Side-chain replacements in a nanobody against ribosomal protein mL53

The target is mL53 from the fungus Wallemia, a protein of the large subunit of the mitochondrial ribosome.

The target sequence, which may cover only one domain, is: MSIFSYVTNLKLLFNPFHSSSKLCRNVLSLVPPSASTQVNVNITKRDVNSQMVLEYKNGQKLDLEVTDNLDYHSLMRQISKTPNELKLKESI

The binder is a nanobody (VHH) with this starting sequence: QLQLVESGGGLVQAGGSMRLSCAASGTIRYNFMGWHRQAPGKQRELVAKIFLDGTYYDDSVKGRFTISRDNTKNTVYLQMNSLKVEDTAVYYCAALVPGYDEKEYWGQGTQVTVSS

The predicted pose of the binder on its target:
């Protein structure tokens, strides 16, 4: 079960040719075709860091600036926190 | 494994036009897709690349070449106008598939020959 089962919206803004876009493109590729997540991707030509917004089923929102210093594992921990908490609440 | 097959190359006179196609065996929607070329005795060089609606061109082809894609056909195109003899090369389609370790896939290439 992917964390995107708990994500209602994924919004991305990035320049595909900026180095920070790699993590955004990776996360985008992880969204299963079967997920109900609304995905919105906006491309910019500006030489700027990427922005990533996740909205979760419980109404929580995570708004991240994606920089070259952010690594994959740190990003995944941040975006998975709310899904992991929601999954635990569904268990007895 | 993603497979890429180029087509559309051949012989064309300088000043002419040609369109290359690259058919992929799977979805290209969230891949970087690109065209590279290799002239005889030269290193392979980037010509153009595309991600969603974002495009980049080498300065030597700006204004003459257009990269585009059709996600429903899993196909990438290179429209080449105002061709010059120095555009003569083998043209390769490339895909960069996102992941923790991004995977790179290449086609076998198609020859483009521009005669004066």

The site on the target combines helical residues (K22, R25, N26, L28, S29 and Y72), strand residues (F14, V41 and I43) and loop residues (P16 and F17). The nanobody faces it with its three binding loops, CDR1, CDR2 and CDR3. Numbering runs sequentially along each chain and follows no antibody scheme.

All structures and binding effects here are computed, and only experiments could confirm them. Each round makes one or more replacements in the parent sequence, meaning the best nanobody so far, and is judged against it.

Round 1. F32Y/K49V gives a large predicted loss. In the parent sequence, binder F32 in CDR1 lies against target P16, F17 and R25, and binder K49 in CDR2 also meets F17. Tyrosine adds a hydroxyl that needs room and a polar partner, while valine has less reach than lysine. Either could be costly, but the variant cannot be placed reliably on the target, and it is dropped.

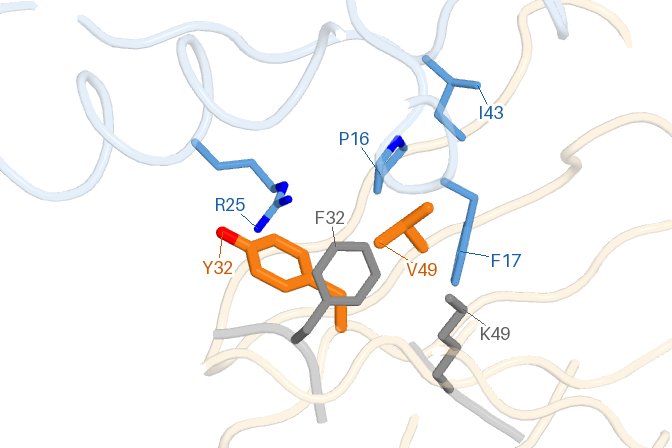
F32Y/K49V is shown near target P16, F17 and R25, with old side chains in gray, new ones in orange and target residues in blue. In every panel, a dashed line is a polar contact in that particular model; the text follows the consensus of the predictions, so the two can differ.

Round 2. F51M/G54W/P98N comes out far behind in the prediction. Binder F51 normally contacts target F14, P16 and R25, binder G54 grazes target F17 and I43, and binder P98 rests on target S29. The replacements remove an aromatic ring, add bulk where there was no side chain, and may loosen CDR3. Without a dependable model of the complex, these remain possible causes, and none of the replacements is kept.

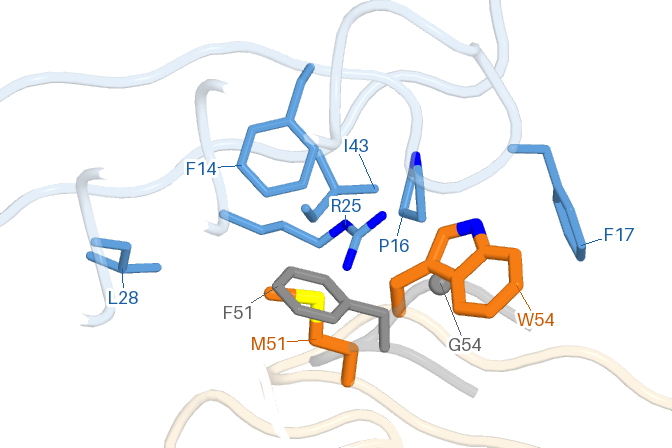
F51M and G54W appear among target F14, P16, F17, R25, L28 and I43.

Round 3. G99R/E102D is expected to reduce affinity. The backbone of binder G99 hydrogen-bonds to target N26 in the parent sequence, while binder E102 lies along target K22 and forms a salt bridge with R25. Aspartate keeps the charge but may fall short of its partner, and arginine brings positive charge toward an already basic helix. The variant's placement is uncertain, and the parent sequence stays.

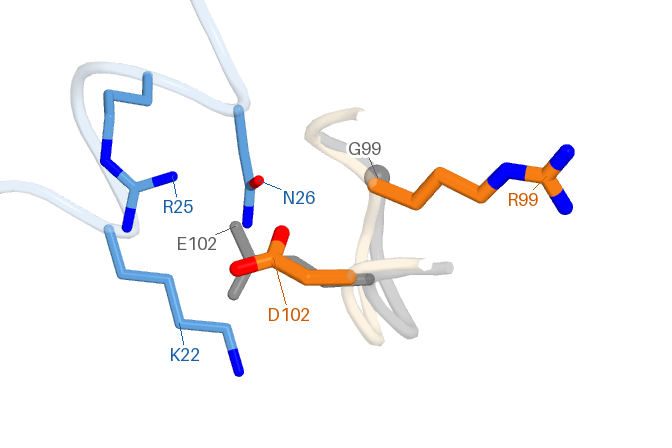
G99R/E102D is drawn beside target K22, R25 and N26.

Round 4. Y56R/Y100P gives a large predicted gain. Binder R56 lies against target F17, as the tyrosine did, and its charged end could interact favorably with that ring. Binder P100 keeps the contact with target Y72 but gives up the tyrosine's packing and hydrogen bond with target H73. The contacts alone do not explain the gain, though proline may steady CDR3. The credit cannot be divided here, and both replacements enter the parent sequence.

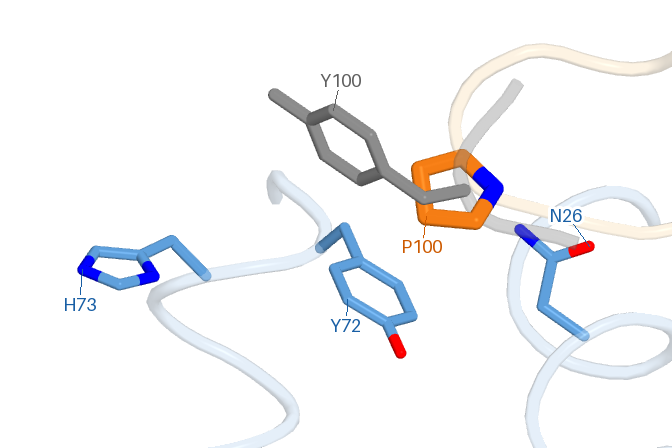
Y100P is shown with target N26, Y72 and H73.

Round 5. F32Y/F51L is computed to be strongly unfavorable. Both binder phenylalanines ordinarily touch target P16 and R25, so this pair disturbs one patch from two directions. Leucine remains hydrophobic but lacks a broad, flat face, and tyrosine makes a ring tip polar. No trustworthy bound structure emerges to show which matters more, and the pair is discarded.

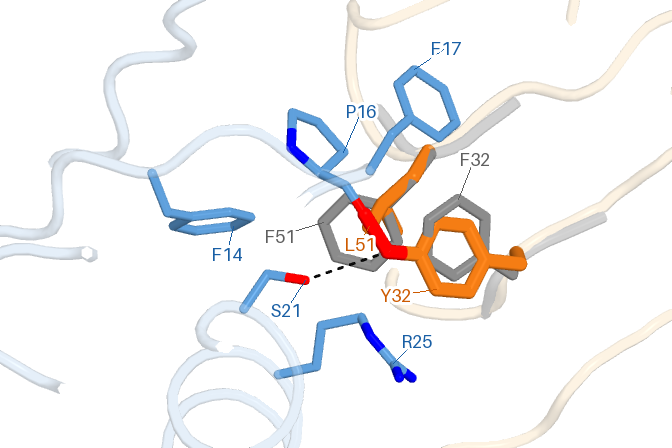
F32Y/F51L appears next to target F14, P16, F17 and R25.

Round 6. R56F comes out behind in the prediction. Arginine and phenylalanine both contact target F17, so a lost partner does not account for the difference. This single replacement suggests that the position benefits from arginine's charge or flexibility more than from a ring, in agreement with round 4. The binder keeps R56.

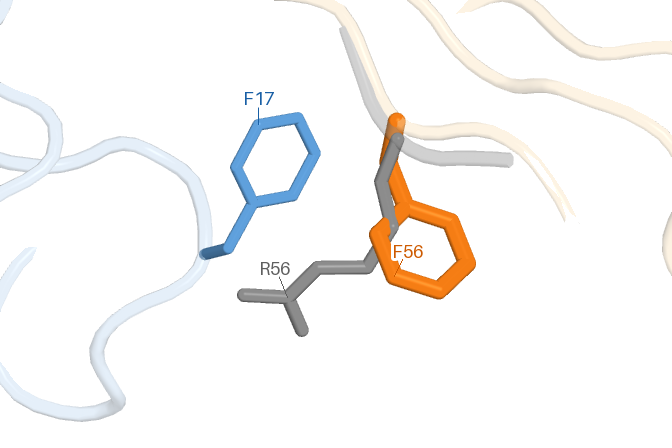
R56F is drawn with target F17.

Round 7. F51A/L52Y/R56T is expected to reduce affinity sharply. In the parent sequence, binder F51 meets target F14, P16 and R25, binder L52 meets target V41 and I43, and binder R56 meets target F17. Alanine and threonine offer much less surface, while tyrosine may crowd the strand residues. These are inferences, since the variant has no reliable docked position, and it is set aside.

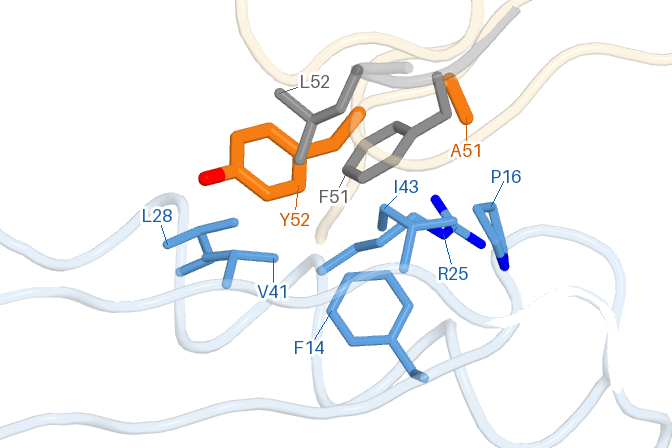
F51A and L52Y are overlaid on the earlier design's pose, near target F14, P16, R25, V41 and I43.

Round 8. For F32Q/E102Y, the result is a large predicted loss. Glutamine puts a polar amide where binder F32 meets target P16, F17 and R25. Tyrosine removes the negative charge that binder E102 presents to target K22 and R25. Both plausibly mismatch their surroundings, although the new contacts cannot be established. The parent sequence is unchanged.

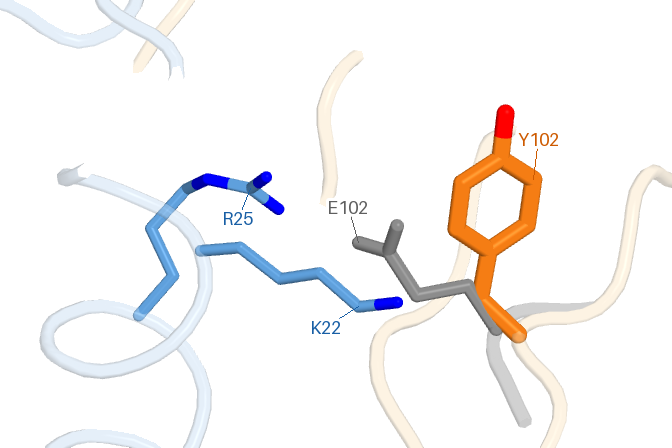
E102Y is superimposed on the earlier design's pose, beside target K22 and R25.

Round 9. K49W/G99Q falls far behind in the prediction. Binder K49 offers target F17 a slender, flexible chain, and a rigid tryptophan may not fit the same space. Binder G99 bonds to target N26 through its backbone, possibly in a conformation that suits glycine best. The modelled complex is too uncertain to test either idea, and neither replacement is retained.

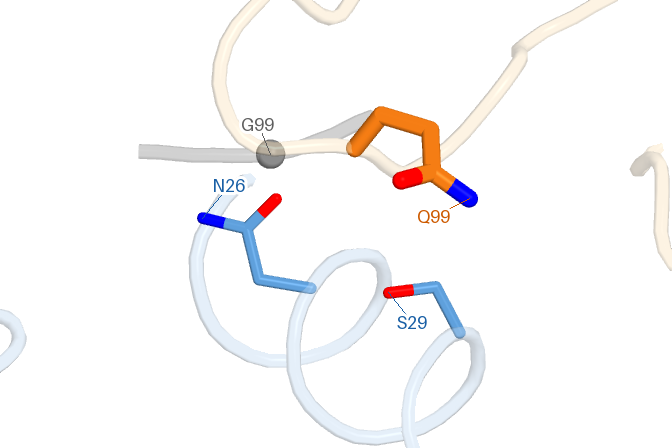
G99Q is shown near target N26 and S29.

Round 10. P98E is computed to be strongly unfavorable. Binder P98 sits against target R25 and S29 in the current parent sequence. A glutamate near an arginine might look attractive, yet the variant finds no convincing bound arrangement. Proline's compact ring or its restraint on the backbone probably matters more than an added charge, and it stays.

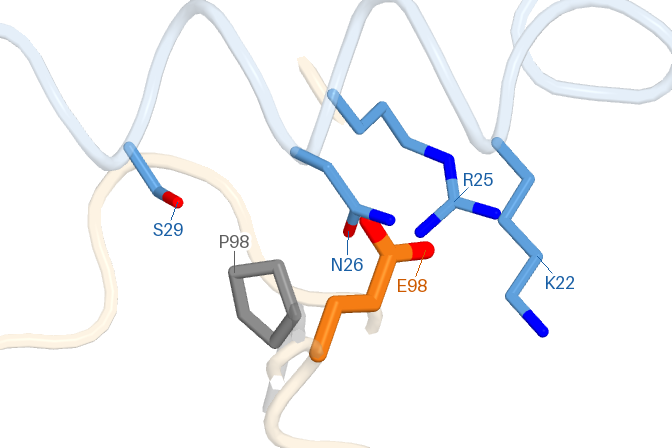
P98E is laid onto the earlier design's pose, with target K22, R25, N26 and S29.

Round 11. F32L is expected to enhance affinity. Binder L32 keeps the contact with target F17 but no longer reaches P16 or R25. Elsewhere, binder Y30 gains target S29 and the backbone of binder P100 hydrogen-bonds to target K22, while binder L52 loses target I43. The smaller hydrophobic side chain may let the loops settle more comfortably, even though it touches less itself. L32 joins the parent sequence.

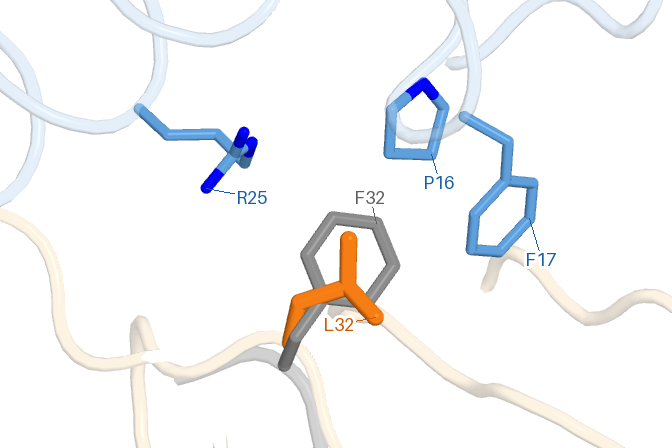
F32L appears alongside target P16, F17 and R25.

Round 12. I50V/F51G brings a large predicted loss. Binder I50 only brushes target F17, whereas binder F51 now contacts target F14, P16, R25 and L28. Removing that ring would leave a mostly hydrophobic patch uncovered, making F51G the likelier cause. It is not tested alone, however, and the variant's binding geometry is unresolved. Both replacements are dropped.

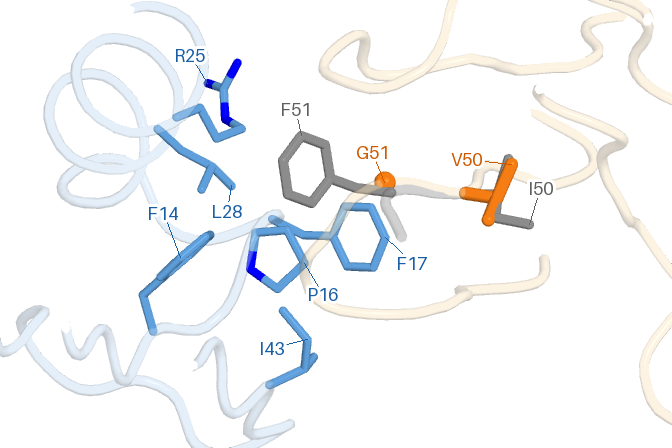
I50V/F51G is overlaid on the earlier design's pose, among target F14, P16, F17, R25 and L28.

Round 13. Y30F/F51W/G54A comes out ahead in the prediction. Binder W51 retains target F14, P16, R25 and L28 and extends to V41 and I43. The methyl group of binder A54 turns a glancing approach to target F17 and I43 into packing, and binder F30 holds target L28 and S29 without the hydroxyl. Fuller hydrophobic coverage seems to outweigh the loss of binder L52's contact with target V41 and binder P100's hydrogen bond to target K22. All three replacements pass into the parent sequence as a group.

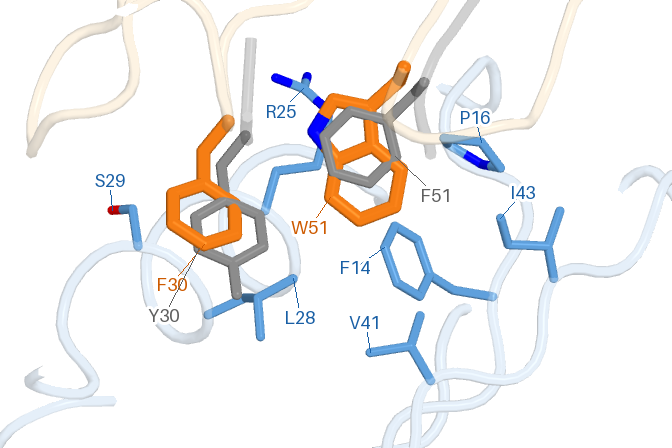
Y30F and F51W are drawn with target F14, P16, R25, L28, S29, V41 and I43.

Round 14. L32W/W51F is expected to reduce affinity greatly. Binder W32 touches target P16 and R25 as well as F17, but binder F51 gives up target L28 and V41. Nearby, binder F30 loses target S29 and binder A54 trades target I43 for P16, while binder L52 and P98 gain target I43 and R25, respectively. The large ring appears more useful at position 51 than at 32, and the parent sequence stands.

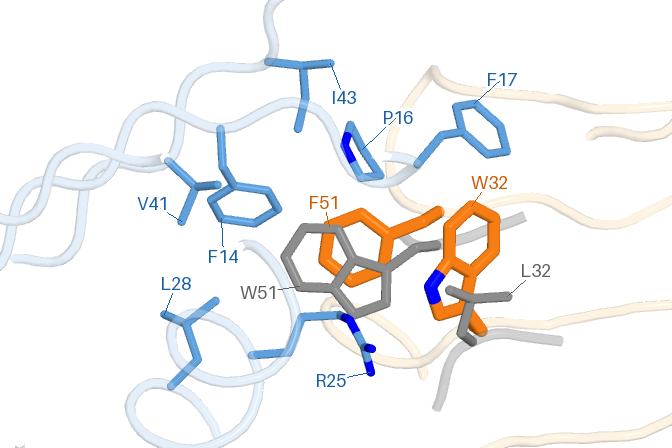
L32W/W51F is shown among target F14, P16, F17, R25, L28, V41 and I43.

Round 15. W51F/P100Y is computed to be strongly unfavorable. Restoring these starting residues shrinks the ring that spans the target from P16 to V41 and I43, and removes the proline beside target Y72. The outcome is consistent with rounds 4 and 13, but the two effects cannot be separated and the new contacts are uncertain. The binder keeps W51 and P100.

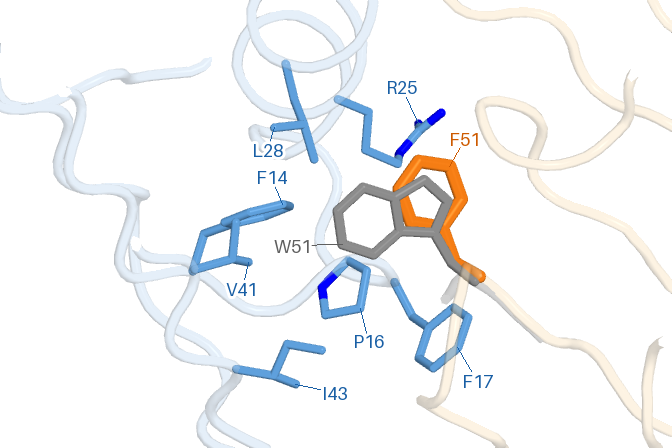
W51F is superimposed on the earlier design's pose, near target F14, P16, R25, L28, V41 and I43.

Round 16. With W51F/T55L/P98H, the design comes out far behind in the prediction. Binder F51 loses target L28, V41 and I43, and binder L55, like the threonine, hardly reaches target F17. Binder H98 leaves target S29 to contact R25 and N26, with a hydrogen bond to R25. Binder L52 regains target V41, and binder A54 shifts from target I43 to P16. The new hydrogen bond apparently cannot offset the smaller ring, the missing proline or both, and the variant is not kept.

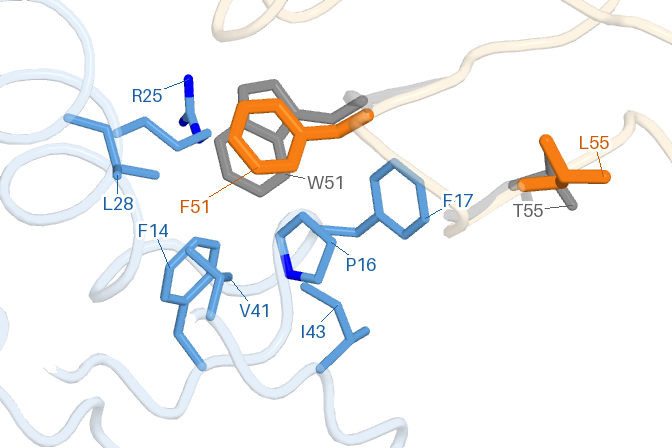
W51F and T55L appear with target F14, P16, F17, R25, L28, V41 and I43.

The best design overall is the one from round 13, which differs from the start by Y30F/F32L/F51W/G54A/Y56R/Y100P. It comes out far ahead of the starting nanobody in the prediction, and its interface is modelled with confidence.

Its sequence is: QLQLVESGGGLVQAGGSMRLSCAASGTIRFNLMGWHRQAPGKQRELVAKIWLDATRYDDSVKGRFTISRDNTKNTVYLQMNSLKVEDTAVYYCAALVPGPDEKEYWGQGTQVTVSS

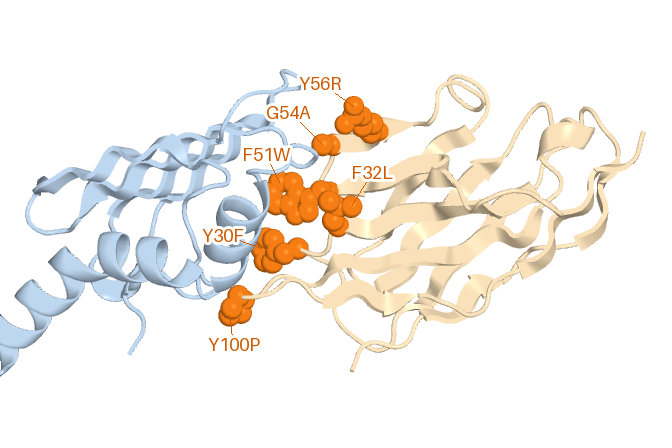
The whole final complex is shown with the target in pale blue, the binder in pale orange and the side chains that differ from the start as orange spheres.

Against this target, the predictions favor a large aromatic side chain at binder position 51, where tryptophan covers target F14, P16, R25, L28, V41 and I43. Around target F17, they favor a medium-sized hydrophobic leucine at binder position 32 and arginine at 56, each preferred to phenylalanine in a direct comparison. The binder's long K49 and small A54 complete that patch, and its F30 covers target L28 and S29, though these choices are only assessed in combinations.

Along the target's helices, the favored CDR3 has prolines at 98 and 100, against target S29 and Y72. Between them, binder G99 offers its backbone to target N26, and binder E102 supplies a negative charge beside target K22 and R25.

The predictions argue against giving up binder P98, most directly for glutamate. With the caution due to combined replacements, they also disfavor shrinking position 51, putting a polar or bulkier residue at 32, adding a long side chain at 99, and shortening or removing the acid at 102. An added contact or hydrogen bond is not enough by itself to bring a predicted gain.